The target is the oxygen regulatory protein NreC.

Target sequence: MHGNPSNPGRATQILIVDDHPIIREGMTHLLNLQEDLHVCCAAGSAEEALAEMACQPDMAIVDISLQSDSGLDLVKTLRHRYPNLAILVLSMHDESLFAERALRAGANGYLMKLEATDHVVSAIREVLAGNIYLSAAMHENLARALAGPRKTPAGPIASLSVREFEVLHLIGLGFSTREIAAKLNRSVKTIEAHRANIKEKLNIRSGNELMRFAIQWIESQ

Starting minibinder: SEERERQIFDLKFIARFFLAIANATAGKFTGEEYAAFERLRRILEKHLGPGIPDEDIDFGEVARRLEAVPVSSVAPMFQSELIEMQRLARVIAQ

In silico complex, binder last:
């Protein structure tokens, strides 16, 4: 769905970004056991990851465990340059501190690294199916973080589909509906439907309110 | 120290990936590869299992037990993981 090729026989192409070579190898082995997944590229740094985008992966798995700020900058750069790219963040850090930052940077999901052997395949599939991946505990924390004293809860950002989250992010970067449609290779009508769904899910009444929310979401980083 | 904590994290992470992948592929092992896998599985589950606090782990014993498994006895796709686990356990035990 999101970032998924239209060729039924082609595995989803994955870029892994992790600064530990043996962990990259272990993740590659685990993912390549799945017939629908293939690790096409691996990188040990943000600079290498950007160079490896020439392989045109459908998804990037970005480890920010020991380089959290530079890893989040990579996520922001990938989202800006590659609006259709699915991005899953892995981290050894407490998800309550980093999952919201990863989502605000443009990630589609967050997974604690030691949980990855049990959950990374399902997380990838959830993101590709159009869902944002978070733990149940993180859903609660994100909802609490979004509940401000001055406003009715807008609904958690985690309720957005992957495509809706991408649209929200591009709205916050200042792109028009027509520009977003062109960037995502979709019709204007489709982007308008996504905007309507975002407003409903976030309990936002108008396009002007949506634009302000999206800009503030991006800038709160 | 932060370096020691990172090394412990890496050892546990590699062990978890080894077990997950090896369990999924054990039906393809030769008899010797299966025996090596079973030895490694027992070592990793007994000494590095998810319910064992880091302060309770005897990393010297982990290092000795891992080193007793010949690298050539494991399936080729796992040899780098075993070498790295052996290296990390030795460093942590010091």
């Amino acid at each position: 769905m999101h970032g998924n090729p239209s060729n039924p026989g082609r595995a989803t192409q994955i870029l892994i970004v992790d600064d530990h070579p043996i962990i990259r190898e272990g993740m590659t082995h685990l993912l390549n056991l799945q017939e629908d997944l293939h690790v096409c590229c691996a990188a040990g740094s943000a600079e290498e990851a950007l160079a490896e985008m020439a392989c045109q992966p459908d998804m990037a798995i970005v480890d920010i465990s020991l380089q959290s700020d530079s890893g989040l900058d990579l996520v922001k750069t990938l989202r800006h340059r590659y609006p259709n790219l699915a991005i899953l963040v892995l981290s050894m850090h407490d998800e309550s501190l980093f999952a919201e930052r990863a989502l605000r940077a443009g990630a589609n999901g967050y997974l604690m690294k030691l949980e990855a052997t049990d959950h990374v395949v399902s997380a990838i599939r959830e993101v590709l199916a159009g869902n944002i991946y978070l733990s149940a505990a993180m859903h609660e924390n994100l909802a609490r973080a979004l509940a401000g004293p001055r406003k009715t809860p807008a609904g958690p950002i985690a309720s957005l589909s992957v495509r809706e989250f991408e649209v929200l992010h591009l709205i916050g970067l200042g792109f028009s509906t027509r520009e977003i449609a062109a960037k995502l290779n979709r019709s204007v009508k489709t982007i308008e439907a996504h905007r309507a769904n975002i407003k409903e899910k976030l309990n936002i009444r108008s396009g002007n309110e949506l634009m302000r929310f999206a800009i503030q979401w991006i800038e709160s980083q | 120290s932060e370096e020691r904590e990172r090394q412990i994290f890496d050892l546990k992470f590699i062990a978890r990936f080894f077990l997950a992948i090896a369990n999924a592929t054990a039906g393809k092992f030769t008899g010797e590869e299966y025996a090596a896998f079973e030895r490694l599985r027992r070592i990793l589950e007994k000494h590095l299992g998810p319910g064992i606090p880091d302060e309770d782990i005897d990393f010297g014993e982990v290092a000795r037990r891992l080193e007793a498994v010949p690298v050539s006895s494991v399936a080729p796709m796992f040899q780098s993981e075993l070498i790295e686990m052996q290296r990390l356990a030795r460093v942590i035990a010091q």

All structures and binding effects described here are computed predictions, not laboratory measurements.

The first candidate carries R16Y and is a poorer predicted binder than the starting design. Binder Arg16, on helix 1, hydrogen-bonds to the backbone of target Leu114 and rests against Leu114 and Thr117. The tyrosine variant cannot be placed reliably on the target. A rigid ring probably cannot reach the backbone as arginine's flexible hydrogen-bond donor does. The starting design remains the incumbent, the best so far.

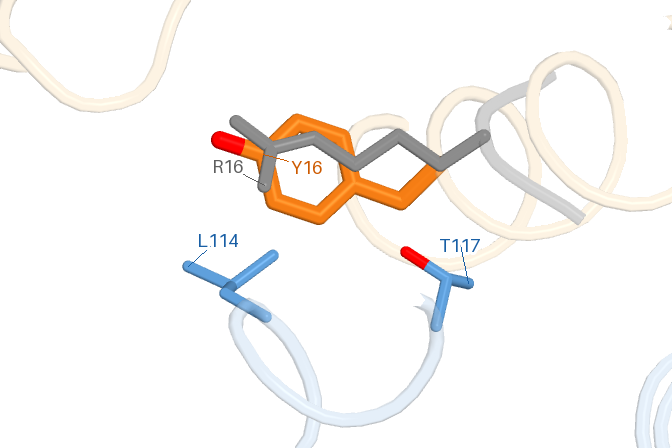
R16Y beside target Leu114 and Thr117, with the old side chain in gray, the new one in orange and target residues in blue. These views use one predicted model apiece and draw its polar contacts as dashes; the text goes by what most predictions agree on, which may be fewer bonds.

With D10W, also on helix 1, computed binding goes down. Binder Asp10 lies against target His20, whereas the tryptophan version has no dependable predicted arrangement. The indole may be too bulky for this site, and Asp10 stays.

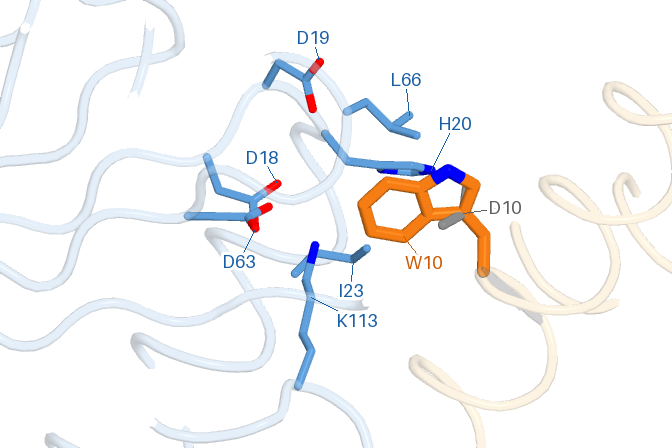
D10W overlaid on the earlier design's pose, near target Asp19, His20, Ile23 and Lys113.

The substitution F9H makes the modelled interaction much stronger. On binder helix 1, Phe9 and His9 both touch target Met92, Lys113 and Leu114, so the contacts alone do not explain the gain. A smaller, more polar ring may better suit a patch that mixes hydrophobic and charged groups. This candidate becomes the incumbent.

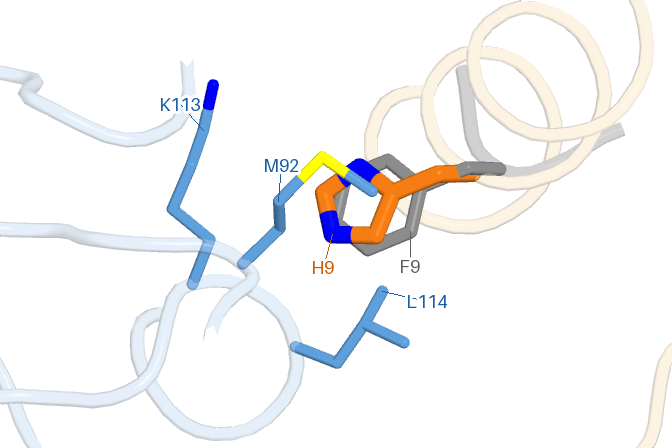
F9H with target Met92, Lys113 and Leu114.

On helix 4, E84D is expected to reduce affinity sharply. In the incumbent, binder Glu84 hydrogen-bonds to target His20 and lies against His20 and Ile22; with aspartate, the binder's placement is uncertain. Aspartate keeps the charge but is one methylene shorter, which suggests that reach matters here. Glu84 is retained.

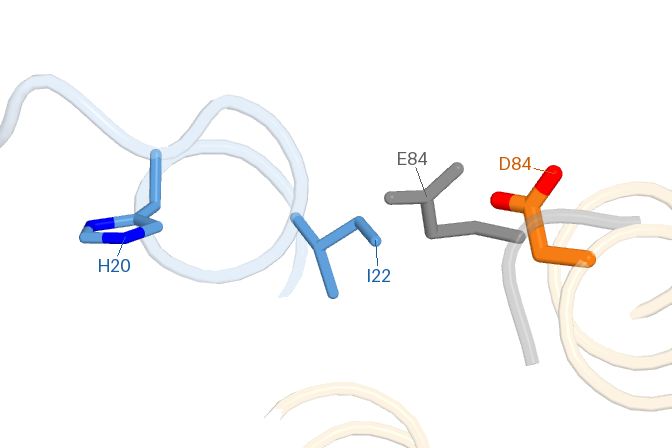
E84D next to target His20 and Ile22.

The candidate with H9I is a poorer predicted binder than the incumbent. Isoleucine meets the same target residues as histidine: Met92, Lys113 and Leu114. Elsewhere, binder Arg6 gains contact with target Met92 and binder Asp10 forms a salt bridge to target Lys113, while binder Arg16 loses its packing against target Leu114. These mixed changes give no clear reason for the decline, and His9 stays.

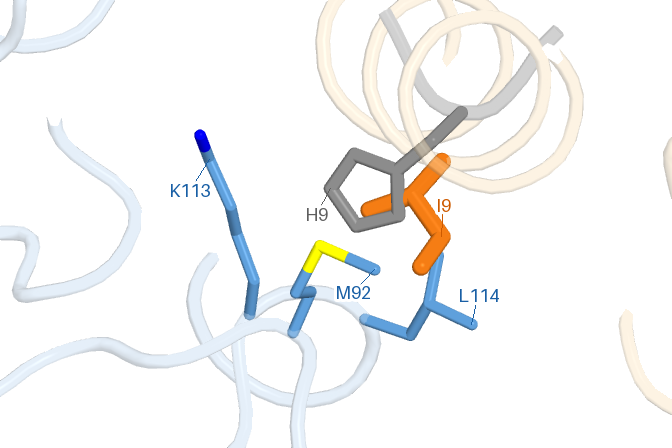
H9I among target Met92, Lys113 and Leu114.

Computed binding goes down steeply with R16N. Binder Arg16 reaches target Leu114 and Thr117, but the asparagine variant yields no trustworthy complex. Asparagine can donate hydrogen bonds, yet it is much shorter. Taken with the tyrosine result, this suggests that the bond to the target's Leu114 backbone needs a long, flexible donor, and Arg16 is kept.

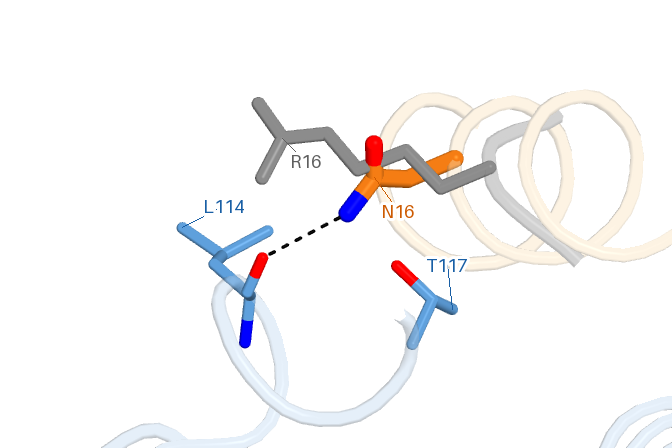
R16N near target Leu114 and Thr117.

With E84R, the modelled interaction gets far weaker. The variant has no reliable binding geometry to compare with the hydrogen bond from binder Glu84 to target His20. Arginine reverses the charge and cannot accept a hydrogen bond as a carboxylate does, so a long side chain alone seems insufficient. The incumbent is unchanged.

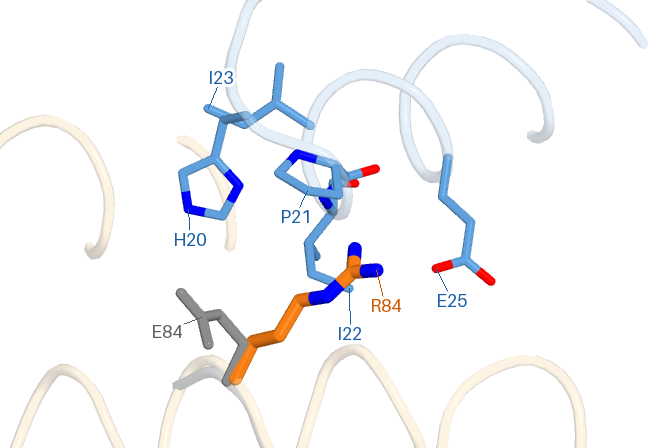
E84R superimposed on the earlier design's pose, with target His20, Pro21, Ile22, Ile23 and Glu25.

Back on helix 1, I14N gives a much poorer predicted binder. Binder Ile14 nestles against Ile22 and Ile23 on a target helix, while the asparagine variant's position is unresolved. A polar amide would probably give up water here without finding hydrogen-bond partners among these hydrocarbon side chains. Ile14 remains.

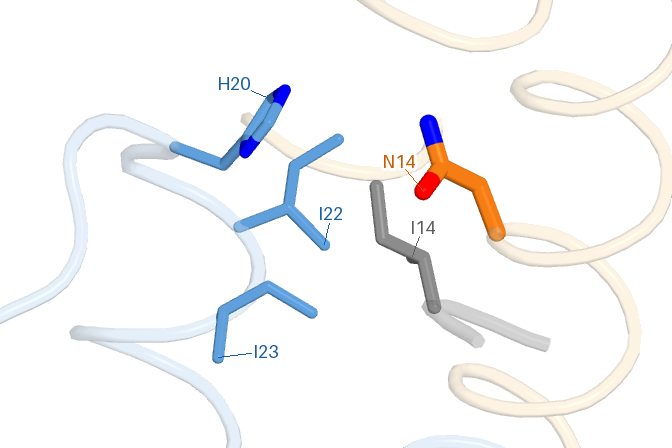
I14N alongside target His20, Ile22 and Ile23.

The substitution H9A is expected to reduce affinity greatly. Binder His9 spans target Met92, Lys113 and Leu114, but alanine reaches only Met92. A lone methyl group apparently leaves too much of this patch uncovered, so the incumbent keeps histidine.

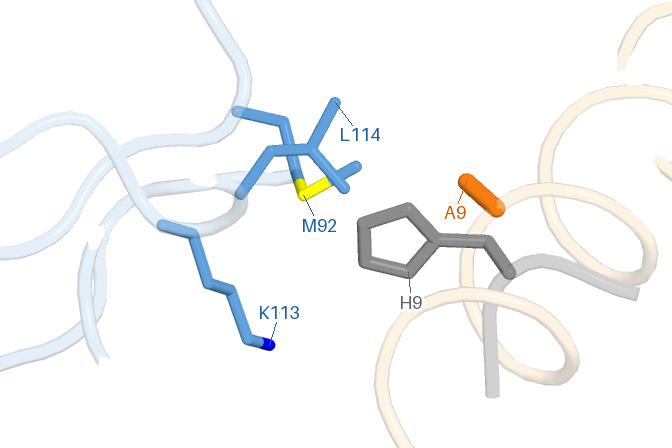
H9A facing target Met92, Lys113 and Leu114.

For I21D, computed binding goes down. Binder Ile21, further along helix 1, sits against target Gly26, His29 and Leu30. Aspartate keeps the latter two contacts but loses Gly26. The likely costs are a looser fit over the glycine and a charge placed beside a leucine. Ile21 is kept.

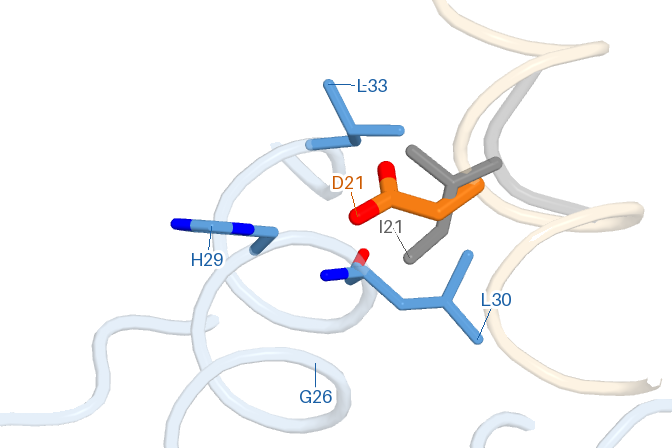
I21D with target Gly26, His29, Leu30 and Leu33.

The modelled interaction gets much weaker with M77Y on helix 4. Binder Met77 leans on target His29, and tyrosine preserves that contact while adding a hydrogen bond to the same residue. The contacts do not account for the loss, a reminder that an extra hydrogen bond does not guarantee a better design. Met77 stays.

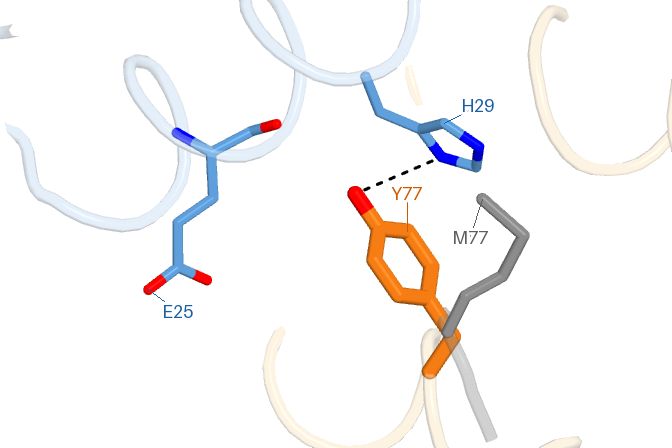
M77Y beside target Glu25 and His29.

The candidate carrying E84W is a far poorer predicted binder. Where binder Glu84 engages target His20 and Ile22, the tryptophan variant cannot be positioned with any certainty. A shorter acid, a long base and a large aromatic have now all fared badly, which suggests that this site favors glutamate's combination of length and carboxylate. The incumbent stands.

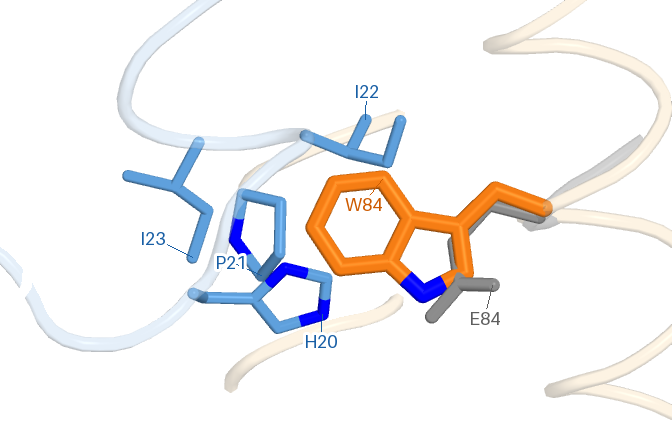
E84W laid over the earlier design's pose, near target His20, Pro21, Ile22 and Ile23.

With K12L on helix 1, computed binding goes down markedly. Binder Lys12 touches target Leu114, and the leucine variant gives no dependable docked structure. Leucine might seem a natural partner for another leucine, so that contact does not explain the result. Lysine's reach or charge may matter, and it is retained.

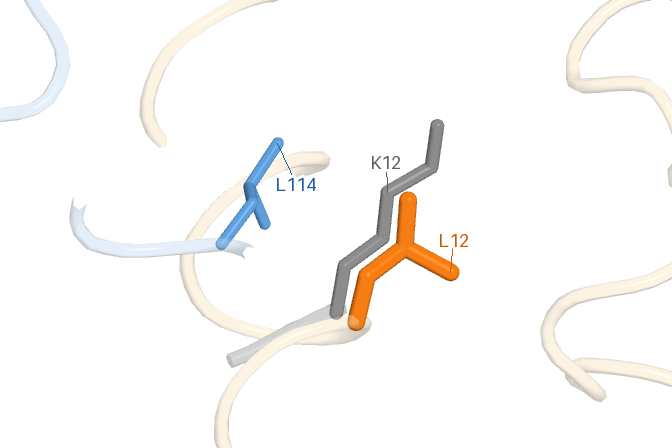
K12L next to target Leu114.

The substitution F17L is expected to enhance affinity greatly. In the incumbent, Phe17 on helix 1 contacts target Ile23, Gly26 and Met27. Leucine keeps Gly26 and Met27, gives up Ile23 and reaches Leu30 and Thr117, while binder Glu81 gains contact with target Ile22. Phenylalanine had the same partners in the starting design as leucine has here, so the advantage may lie in how a smaller, branched side chain fits between the target helices. This candidate, carrying His9 and Leu17, becomes the incumbent.

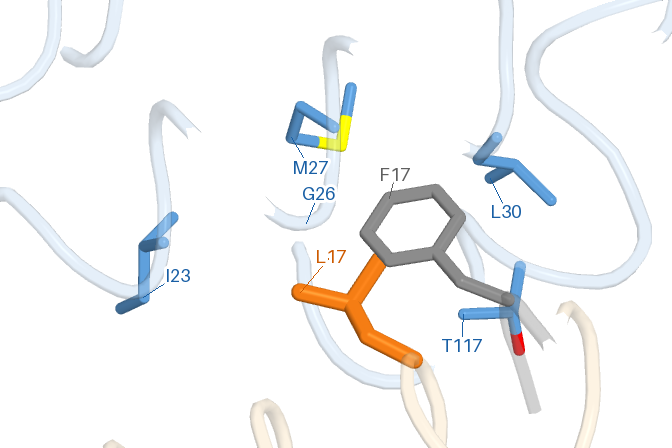
F17L amid target Ile23, Gly26, Met27, Leu30 and Thr117.

On this background, H9V leaves computed binding about the same. Valine, like histidine, touches target Met92, Lys113 and Leu114. Binder Asp10 gains a salt bridge to target Lys113, and binder Phe13 picks up contact with target Thr117 as binder Ala20 loses it. A polar ring therefore seems dispensable at position 9, at least alongside Leu17. Isoleucine was tried with Phe17 present, so the two branched residues cannot be compared directly. The incumbent keeps His9.

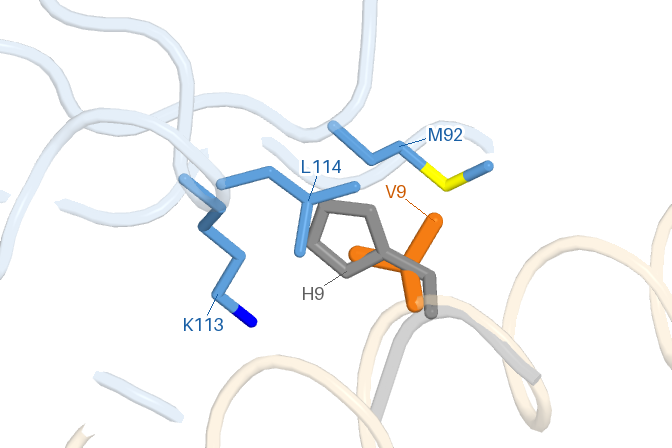
H9V beside target Met92, Lys113 and Leu114.

With R6S, the modelled interaction is essentially unchanged. Binder Arg6, early in helix 1, forms a salt bridge with target Asp19 and a hydrogen bond to the backbone of target Ser65, whereas serine only grazes target Met92. Those polar links to the target's loops apparently add little, perhaps because water competes well for the same groups. Arg6 stays.

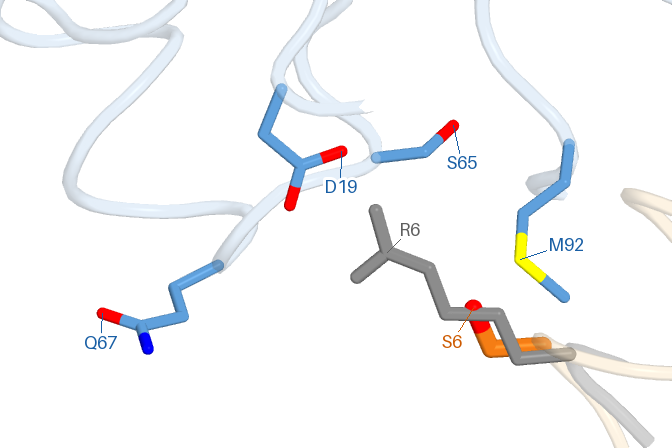
R6S with target Asp19, Ser65, Gln67 and Met92.

The best design overall combines F9H and F17L and is a far better predicted binder than the start, with a confidently modelled interface.

Final sequence: SEERERQIHDLKFIARLFLAIANATAGKFTGEEYAAFERLRRILEKHLGPGIPDEDIDFGEVARRLEAVPVSSVAPMFQSELIEMQRLARVIAQ

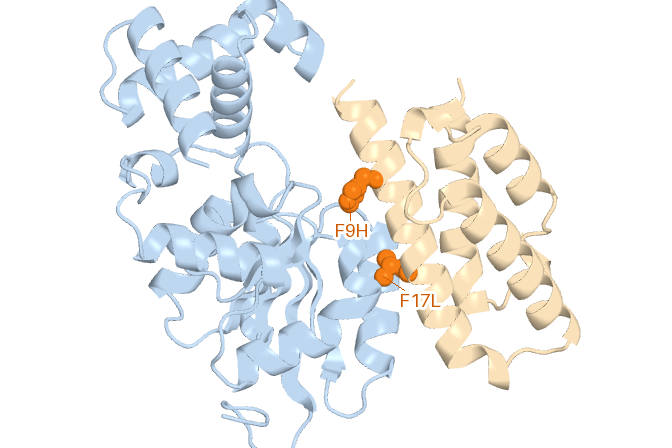
The whole final complex, with the target in pale blue, the binder in pale orange and the side chains changed by F9H and F17L as orange spheres.

Against NreC, the predictions favor a binder whose helix 1 lays hydrophobic side chains along the target helix running from Ile22 to Leu30. Binder Ile14, Leu17 and Ile21 cover this surface, with leucine much preferred to phenylalanine at position 17. Binder Phe13 adds contacts with target Ile23, Met27, Lys113 and Ala116, though no substitution tests its importance. Binder position 9 appears to need a medium-sized side chain spanning target Met92, Lys113 and Leu114. Histidine serves, and valine does about as well alongside Leu17, while phenylalanine, isoleucine and alanine trail histidine alongside Phe17.

Around this core, the predictions favor long polar side chains: binder Arg16 to donate a hydrogen bond to the backbone of target Leu114, and binder Glu84 to reach target His20 from helix 4. Binder Asp10, Lys12 and Met77 are each preferred to the one alternative tried, whereas Arg6 can give way to serine at little predicted cost. The changes they disfavor in the binder are asparagine or aspartate in place of the core isoleucines, large aromatics at positions 10 and 77, leucine at 12, and replacements that alter the reach or hydrogen-bonding chemistry of Arg16 and Glu84.